Student: The target is a bacterial MaoC-like domain-containing protein: MLQWSAKDARLWAIFSGDENPIHFDNDAAITTGANGITVHGMRSMWHLKQALAEKLPRSSEEEGLHCAIRLRSPLLIGRNYCLKVKAGADCARGEIIDANSSAICFSGKLSKSPLPVLDEIGLAPRLILGRSQKSHYPLPGYDWCFLDALLFRMIVDAPESMEVVHSVLPELPAKTLGDVFVQLPIVQTHHDVWLSANLLHQTWADQDIKGAILPSLVMGDRQSGFILQMSAACLQQQKLIMSTTVTLKIWPLVNRNG

The starting nanobody is: DVQLVESGGGLVQPGGSLRLSCAASGRTFRTSHMGWFRQAPGKAREFVVAITHRGIALDAVSLEGRFTISRDNAKNTVYLQINSLRPEDTAVYYCASNVNRRVIVLDDPSSYDYWGQGTLVTVSS

Here is the predicted structure of the unmutated complex.
């Protein structure tokens, strides 16, 4: 049985920079179709990611893995949820389910997949956590889920994330994606991580961690809303070991005064 | 240079399913984003679904998830699975590719560098 509190939301916002008001204010949450204050997707999917990794069949070798998570409906602060995960032939699948209605809220899969081809042109790797810095990461362990969360934090804070936003909303005064989260009705819908399989067994405490923003995609318009894809890669010794892609939906902006 | 060749179109009944293929030539397939568009008689070309070079699919919201894209990098091929076919799905379906990776507006045809010749899908009543 899983349940999240307002304290979980505050701690995750401190770590990630994600201060989207849907996680703190009921009126804001309603504008994105939720029935109450929502849990940060990145915070709640941690439980699903951990369970998927535990259930993955041991046939993995040195190949890549793909963790794909779909956030089908929001999880609400103070409500009860169940986590169900099972092994497949060469994958693990799981769900976060509303304990009362049995509705599937999140679904996820961890399976074998080659790491994506990375075009290194224009990459600007930089430190995303120094070995002596406090991370403020509020969850146990410093495993691959920690690296994924650091990449999310980088996406939230990096000026490069604004290139895609300004390509379709050039007058928006936001300077970071974190500012966009406060200014627009925006939610996460998908999360995708590609990682080297050996990362499932590593910890990253007290290490310098570097990341780079990858190219971003957008589609849609003000009337229909936008879908954005923001990506970042984690590097070790100048080699890609993980990449994460965050898919975001911005709700329609036309006739918002109504 | 990239050449794209669609196949798999044909006549189907409402409620049926069809799988389209797009074979790509050239060395840039693995780093290209791939999209499917369609054009019904007398209508503008419209976005159906795209898949990034990383394998993440994005579809047109109005199509209600009936269209699924996948890619096989070993075969330089992208697929479009069309389910629960309706007469309004009748159109020429085009495969397109984009090799510019900084910022891409996936549902804008002008964002795509290369286009196939199209394959006709007819849904009879």
């Amino acid at each position: 049985m899983l349940q999240w509190s307002a304290k979980d939301a505050r701690l995750w916002a401190i770590f990630s920079g994600d201060e989207n008001p849907i996680h703190f204010d009921n009126d804001a949450a309603i504008t994105t179709g939720a029935n109450g204050i929502t849990v940060h997707g990145m915070r709640s999917m941690w439980h699903l990611k951990q369970a998927l990794a535990e259930k993955l069949p041991r046939s993995s070798e040195e190949e890549g893995l793909h963790c794909a998570i779909r956030l089908r409906s929001p999880l609400l602060i103070g409500r009860n949820y169940c986590l169900k995960v099972k092994a497949g032939a060469d994958c693990a699948r799981g769900e976060i389910i509303d304990a009362n209605s049995s509705a599937i809220c999140f679904s996820g899969k961890l399976s074998k997949s080659p790491l994506p081809v990375l075009d290194e042109i224009g990459l600007a790797p930089r430190l995303i956590l120094g070995r002596s810095q406090k991370s403020h990461y509020p969850l146990p362990g410093y495993d691959w889920c920690f690296l994924d969360a650091l990449l999310f934090r980088m996406i939230v804070d990096a000026p490069e994330s604004m290139e895609v936003v300004h390509s379709v909303l050039p007058e928006l005064p936001a300077k970071t994606l974190g500012d966009v989260f406060v200014q627009l009705p925006i939610v996460q819908t998908h999360h995708d991580v590609w990682l080297s399989a050996n990362l499932l067994h590593q910890t990253w405490a007290d290490q310098d961690i570097k990341g780079a923003i990858l190219p971003s995609l957008v589609m849609g318009d003000r009337q229909s809303g936008f879908i954005l894809q923001m990506s970042a890669a984690c590097l070790q010794q100048q080699k890609l070991i993980m990449s994460t892609t965050v898919t975001l939906k911005i709700w329609p902006l036309v006739n918002r005064n109504g | 240079d990239v050449q794209l060749v669609e196949s798999g179109g044909g006549l189907v009944q409402p409620g049926g399913s069809l799988r389209l293929s797009c074979a790509a030539s050239g060395r840039t397939f693995r780093t290209s984003h791939m999209g499917w568009f369609r054009q019904a008689p007398g209508k503008a070309r419209e976005f159906v679904v795209a898949i990034t070079h990383r394998g993440i699919a994005l579809d047109a919201v109005s199509l209600e998830g009936r269209f699924t894209i996948s890619r096989d990098n070993a075969k330089n091929t992208v697929y479009l699975q069309i389910n629960s076919l309706r007469p309004e799905d009748t159109a020429v379906y085009y495969c397109a590719s984009n090799v510019n990776r900084r910022v891409i507006v996936l549902d804008d045809p002008s964002s795509y560098d290369y286009w196939g010749q199209g394959t006709l899908v007819t849904v009879s009543s």

Tutor: All structures and mutation effects here are inferred from computed predictions, not measured.

Student: The first step is V103T, in the binder's CDR3. Does this variant gain or lose predicted affinity?

Tutor: The starting design has no reliable placement on the target, so V103 has no contacts to describe. The variant loses predicted affinity. It cannot be placed either, so the cause is unclear.

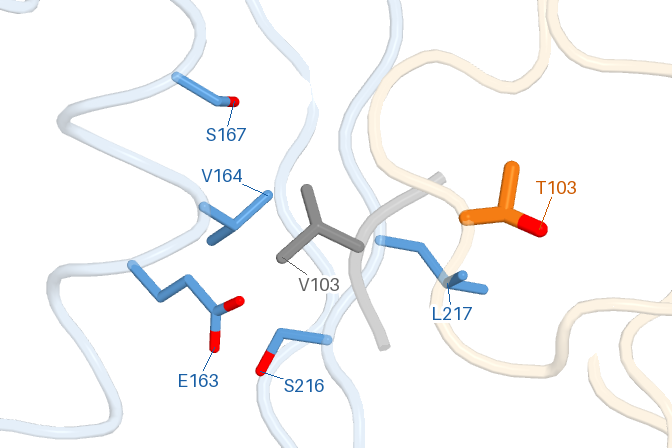
V103T near target E163, V164 and S167, with the old side chain gray, the new one orange and target residues blue. Dashes in these pictures mark polar contacts in a single prediction; only those that persist from model to model count as bonds in the text.

Student: Does V105L, at another CDR3 position with unknown contacts, hurt the starting design's binding?

Tutor: Yes, it hurts predicted binding. The pose remains uncertain and offers no explanation. Valine stays.

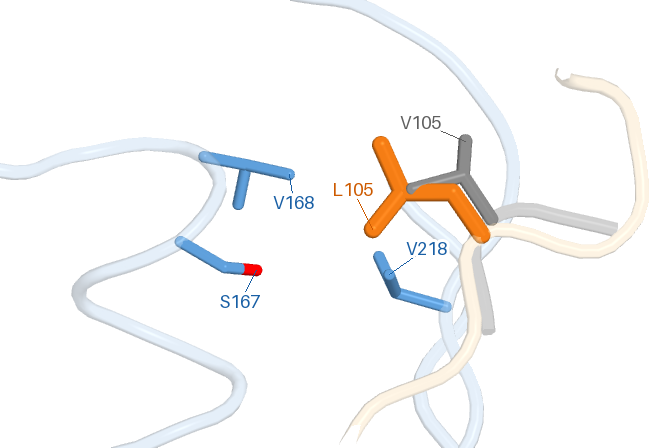
V105L with target S167, V168 and V218.

Student: R54, in CDR2, also has no known partners. Any binding penalty from R54L?

Tutor: None; it's a predicted bonus, and this becomes the best design so far. A credible pose emerges, with L54 against target P116 and L214. These nonpolar residues probably suit leucine better than charged arginine.

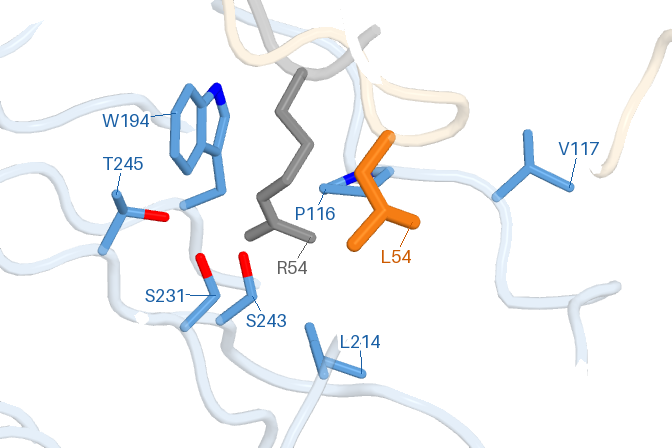
R54L with target P116, W194 and L214.

Student: In that pose, binder V103 touches E163 and V164 on a target helix. Does V103Y reduce affinity?

Tutor: Yes, it reduces predicted affinity, and the pose becomes uncertain again. The larger ring may be hard to accommodate in this version of the binder.

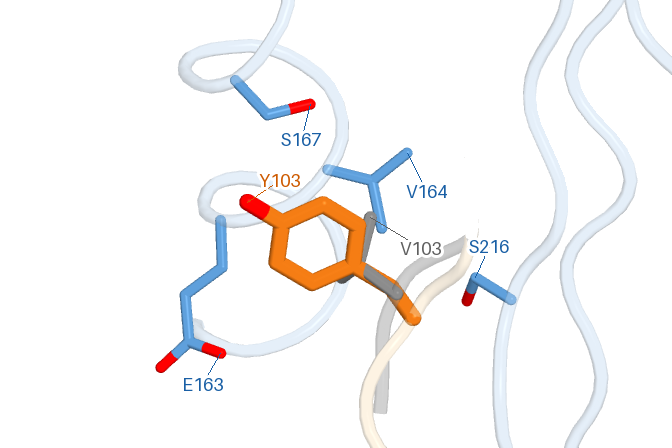
V103Y with target E163, V164 and S167.

Student: CDR2's L58 rests against target M219, I227 and Q229. Does L58Y gain or lose affinity against the best design so far?

Tutor: It loses a great deal of predicted affinity, and no dependable pose remains. Leucine probably fits these strand residues too closely to leave room for a rigid ring and its hydroxyl.

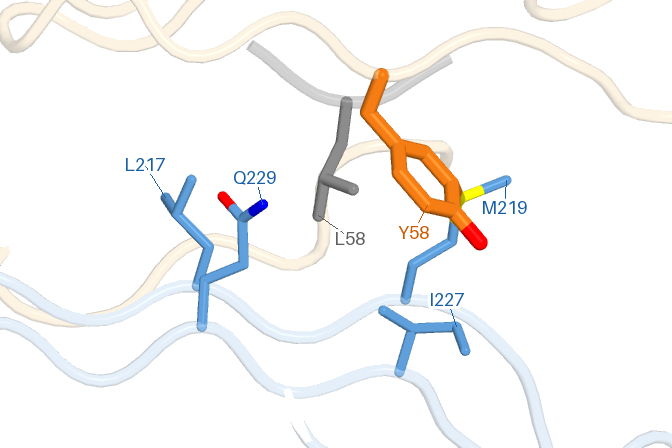
L58Y with target M219, I227 and Q229.

Student: N100, in CDR3, makes no consistent contact with the target. Does N100L hurt binding?

Tutor: No, it helps predicted binding and is kept alongside R54L. L100 lies against target P215, and binder L54 now reaches target W194. Covering the proline ring with a nonpolar side chain plausibly contributes to the gain.

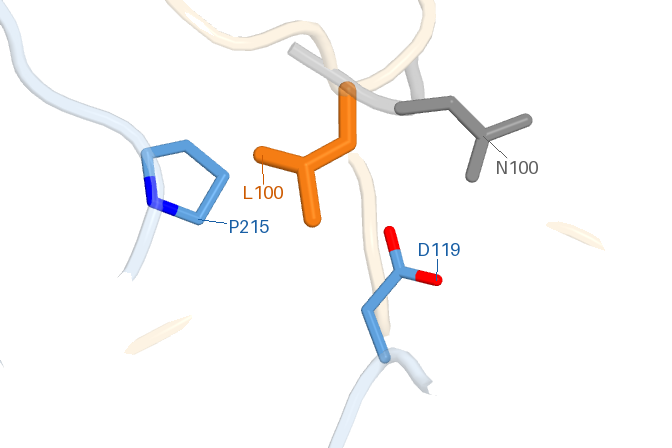
N100L with target D119 and P215, the old binder overlaid on the new pose.

Student: CDR3's L106 touches target M219 and shares a backbone hydrogen bond with target V218. Any penalty from L106D?

Tutor: Yes, a large predicted penalty, and the binder can no longer be placed reliably. Aspartate probably brings a charge that is costly to bury beside methionine.

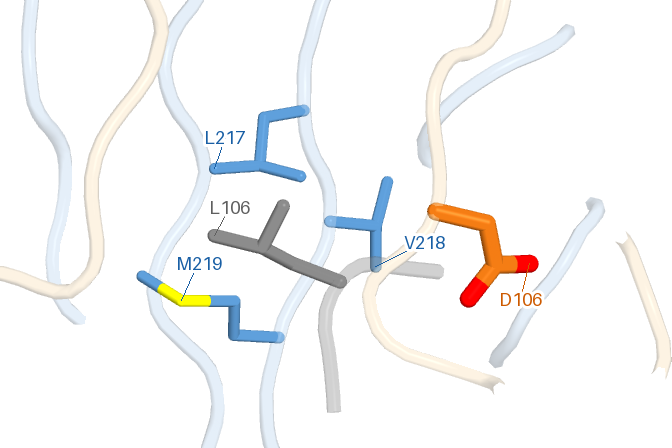
L106D with target L217, V218 and M219.

Student: With N100L in place, binder V103 still meets target E163 and V164. Does V103Y reduce affinity now?

Tutor: No, predicted affinity stays about the same, so valine is retained. Tyrosine keeps both contacts and adds target S167. Binder I56 gains target Q229, and binder L58 replaces H33 against target L217. The ring's cost apparently depends on the rest of the binder.

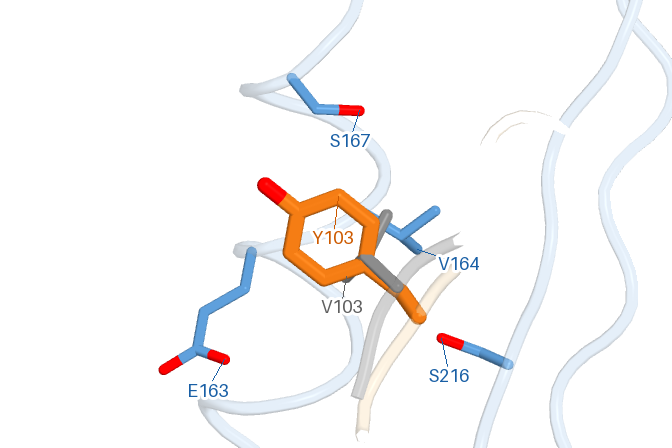
V103Y beside target E163, V164, S167 and S216.

Student: CDR3's D107 leans on target M219 and hydrogen-bonds to the backbone of target G220. Does D107G gain or lose affinity?

Tutor: It loses predicted affinity heavily. Glycine holds no lasting contact with the target. Removing the side chain likely removes an anchor and may also loosen the loop.

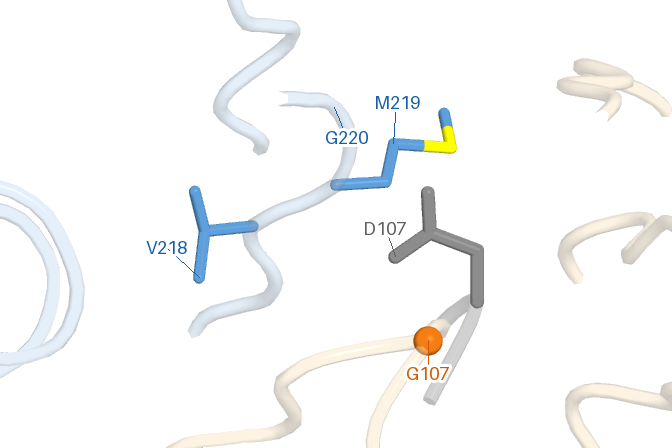
D107G with target V218, M219 and G220.

Student: Binder L100 sits against target P215. Does L100H hurt binding?

Tutor: Yes, it badly hurts predicted binding. Histidine only grazes target D119, and binder L54 shifts from target W194 to L214. The more polar ring seems a poor substitute for leucine beside the proline.

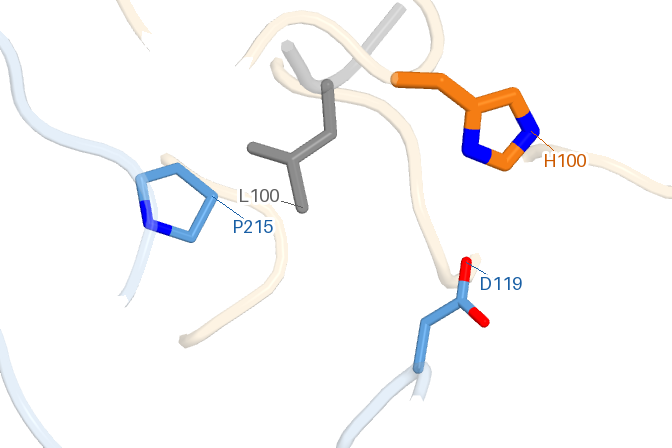
L100H with target D119 and P215.

Student: Any penalty from L100R, which replaces the same leucine on target P215?

Tutor: Yes, a predicted penalty, though smaller than histidine's. Arginine finds no stable partner, despite the target's acidic D119 and E120 nearby. Leucine outperforms asparagine, histidine and arginine, which suggests that nonpolar contact matters here.

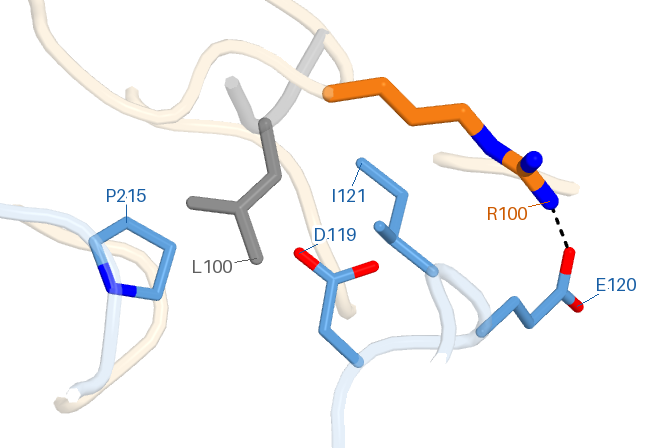
L100R with target D119, E120 and P215.

Student: Binder L106 has its backbone bond to target V218 and its contact with M219. Does L106G reduce affinity?

Tutor: Yes, it reduces modelled affinity. The backbone bond survives, but the M219 contact goes, and new CDR2 contacts with target P215, L217 and Q229 do not compensate. Together with L106D, this suggests that leucine's side chain matters in its own right.

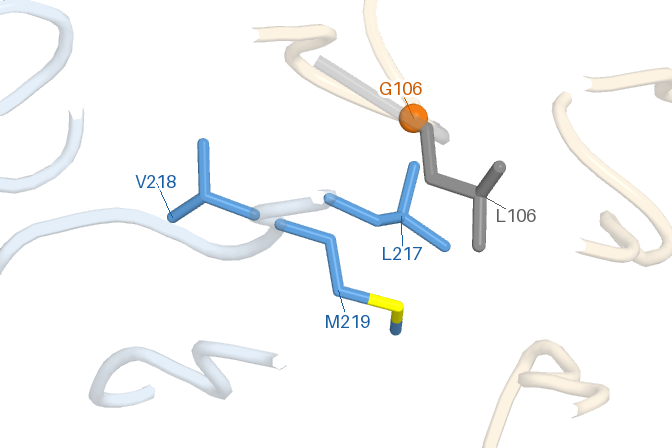
L106G with target L217, V218 and M219.

Student: Does D107F gain or lose affinity, given that the binder's aspartate touches target M219 and bonds to G220?

Tutor: It loses a lot of predicted affinity and leaves no trustworthy pose. Since both glycine and a large hydrophobic ring fare badly, aspartate's compact shape and hydrogen bond are probably what count.

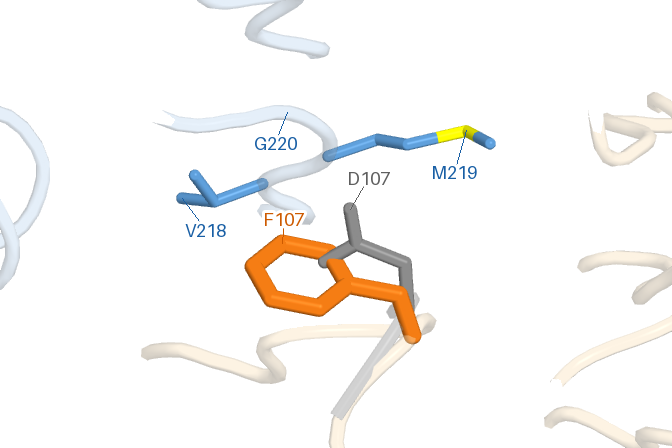
D107F with target V218, M219 and G220.

Student: CDR3's I104 pairs its backbone with those of target S216 and V218. Does I104L hurt binding?

Tutor: Yes, it hurts computed binding. Yet the pairing persists, leucine adds contact with target L217, and binder L58 picks up target I227. The contacts don't explain the loss. Isoleucine, which branches next to the backbone, may better support an extended strand.

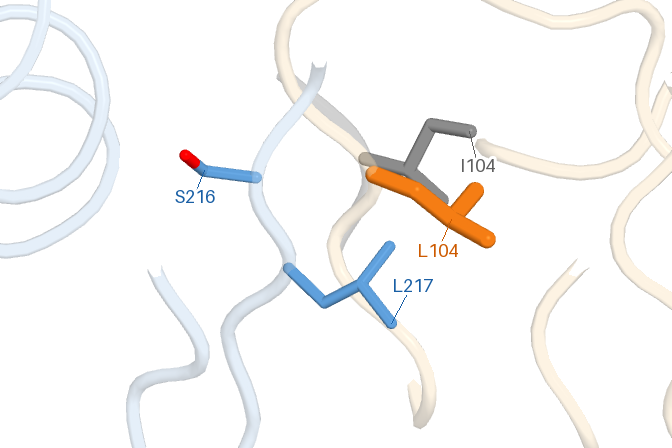
I104L with target S216 and L217.

Student: Its neighbor V105 now has a defined contact, with target V218. Any penalty from V105L in this design?

Tutor: Yes, a predicted penalty, as in the starting design. Leucine still touches V218, so contacts alone give no reason. Valine's similar branching and preference for strands may matter.

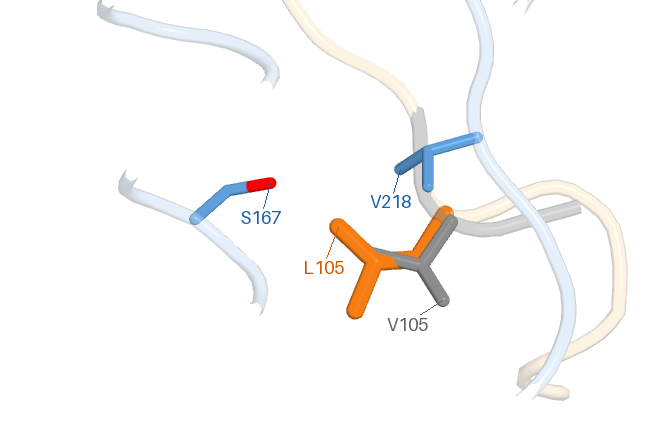
V105L with target S167 and V218.

Student: T52, in CDR2, lies against target L217. Does T52K reduce affinity?

Tutor: Yes, it reduces predicted affinity, although lysine keeps that contact and adds a hydrogen bond to target S231. Confining a long, charged side chain may cost more than the bond returns.

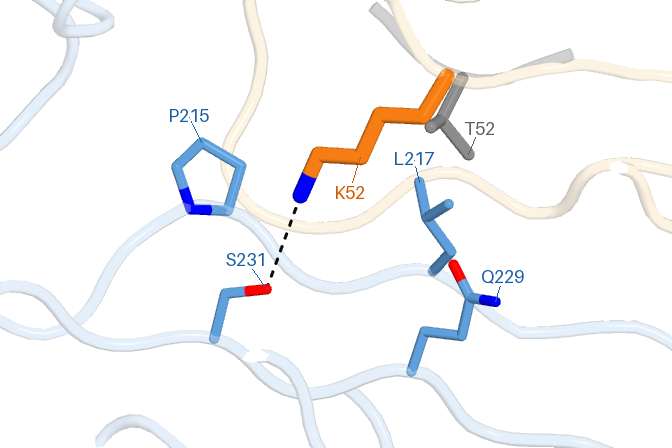
T52K with target L217 and S231.

Student: CDR2's H53 has no regular partner on the target. Does H53F gain or lose affinity against the best design so far?

Tutor: It gains predicted affinity and is kept. F53 settles against L118 and I121 in a target loop, whose hydrophobic side chains probably favor the nonpolar ring. Binder I56 also gains target Q229, and binder L58 replaces H33 at target L217. Those shifts accompany the neutral V103Y step too, so phenylalanine's own contacts are the likelier cause.

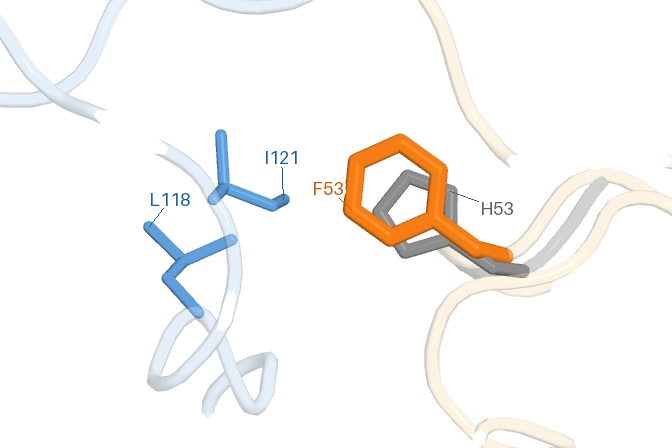
H53F with target L118 and I121.

Student: Which design is best overall?

Tutor: The one carrying H53F/R54L/N100L, predicted to bind far better than the start: DVQLVESGGGLVQPGGSLRLSCAASGRTFRTSHMGWFRQAPGKAREFVVAITFLGIALDAVSLEGRFTISRDNAKNTVYLQINSLRPEDTAVYYCASNVLRRVIVLDDPSSYDYWGQGTLVTVSS

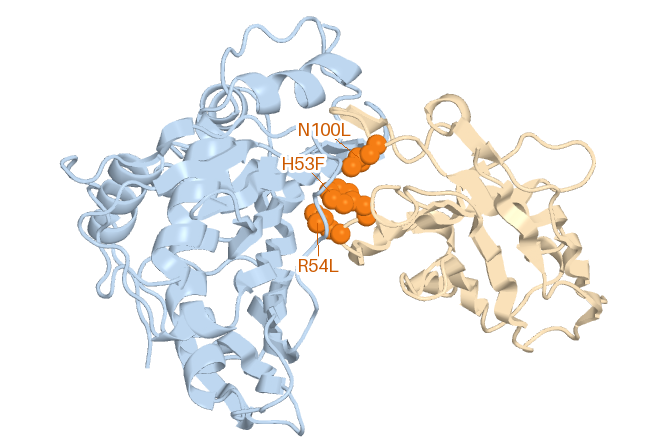
The final complex, with the target pale blue, the binder pale orange and the H53F/R54L/N100L side chains as orange spheres.

Student: What does this target want from a binder?

Tutor: The predictions favor a CDR3 that runs alongside the target's strand at S216 to M219, with binder R102, I104 and L106 making backbone hydrogen bonds. Along it, they prefer the beta-branched I104 and V105, a hydrophobic L106 against target L217 and M219, and D107 bonding to target G220. At the target's helix, binder R102 forms a salt bridge with E163, and a small valine suffices at binder position 103.

Around that strand, they favor nonpolar side chains: F53 on target L118 and I121, L54 on target P116 and W194, L58 on target L217, M219 and Q229, and L100 on target I121 and P215. Binder I56 also meets target D192, W194, Q229 and T245, while framework F47 touches target M219 and CDR1's R30 touches target V117, though no step tests these three or R102.

The predictions argue against arginine at binder position 54, lysine at 52, polar or charged residues at 100, aspartate or glycine at 106, tyrosine at 58, and glycine or phenylalanine at 107. Even a conservative change to leucine at 104 or 105 is disfavored, and an extra contact or hydrogen bond does not by itself improve predicted binding.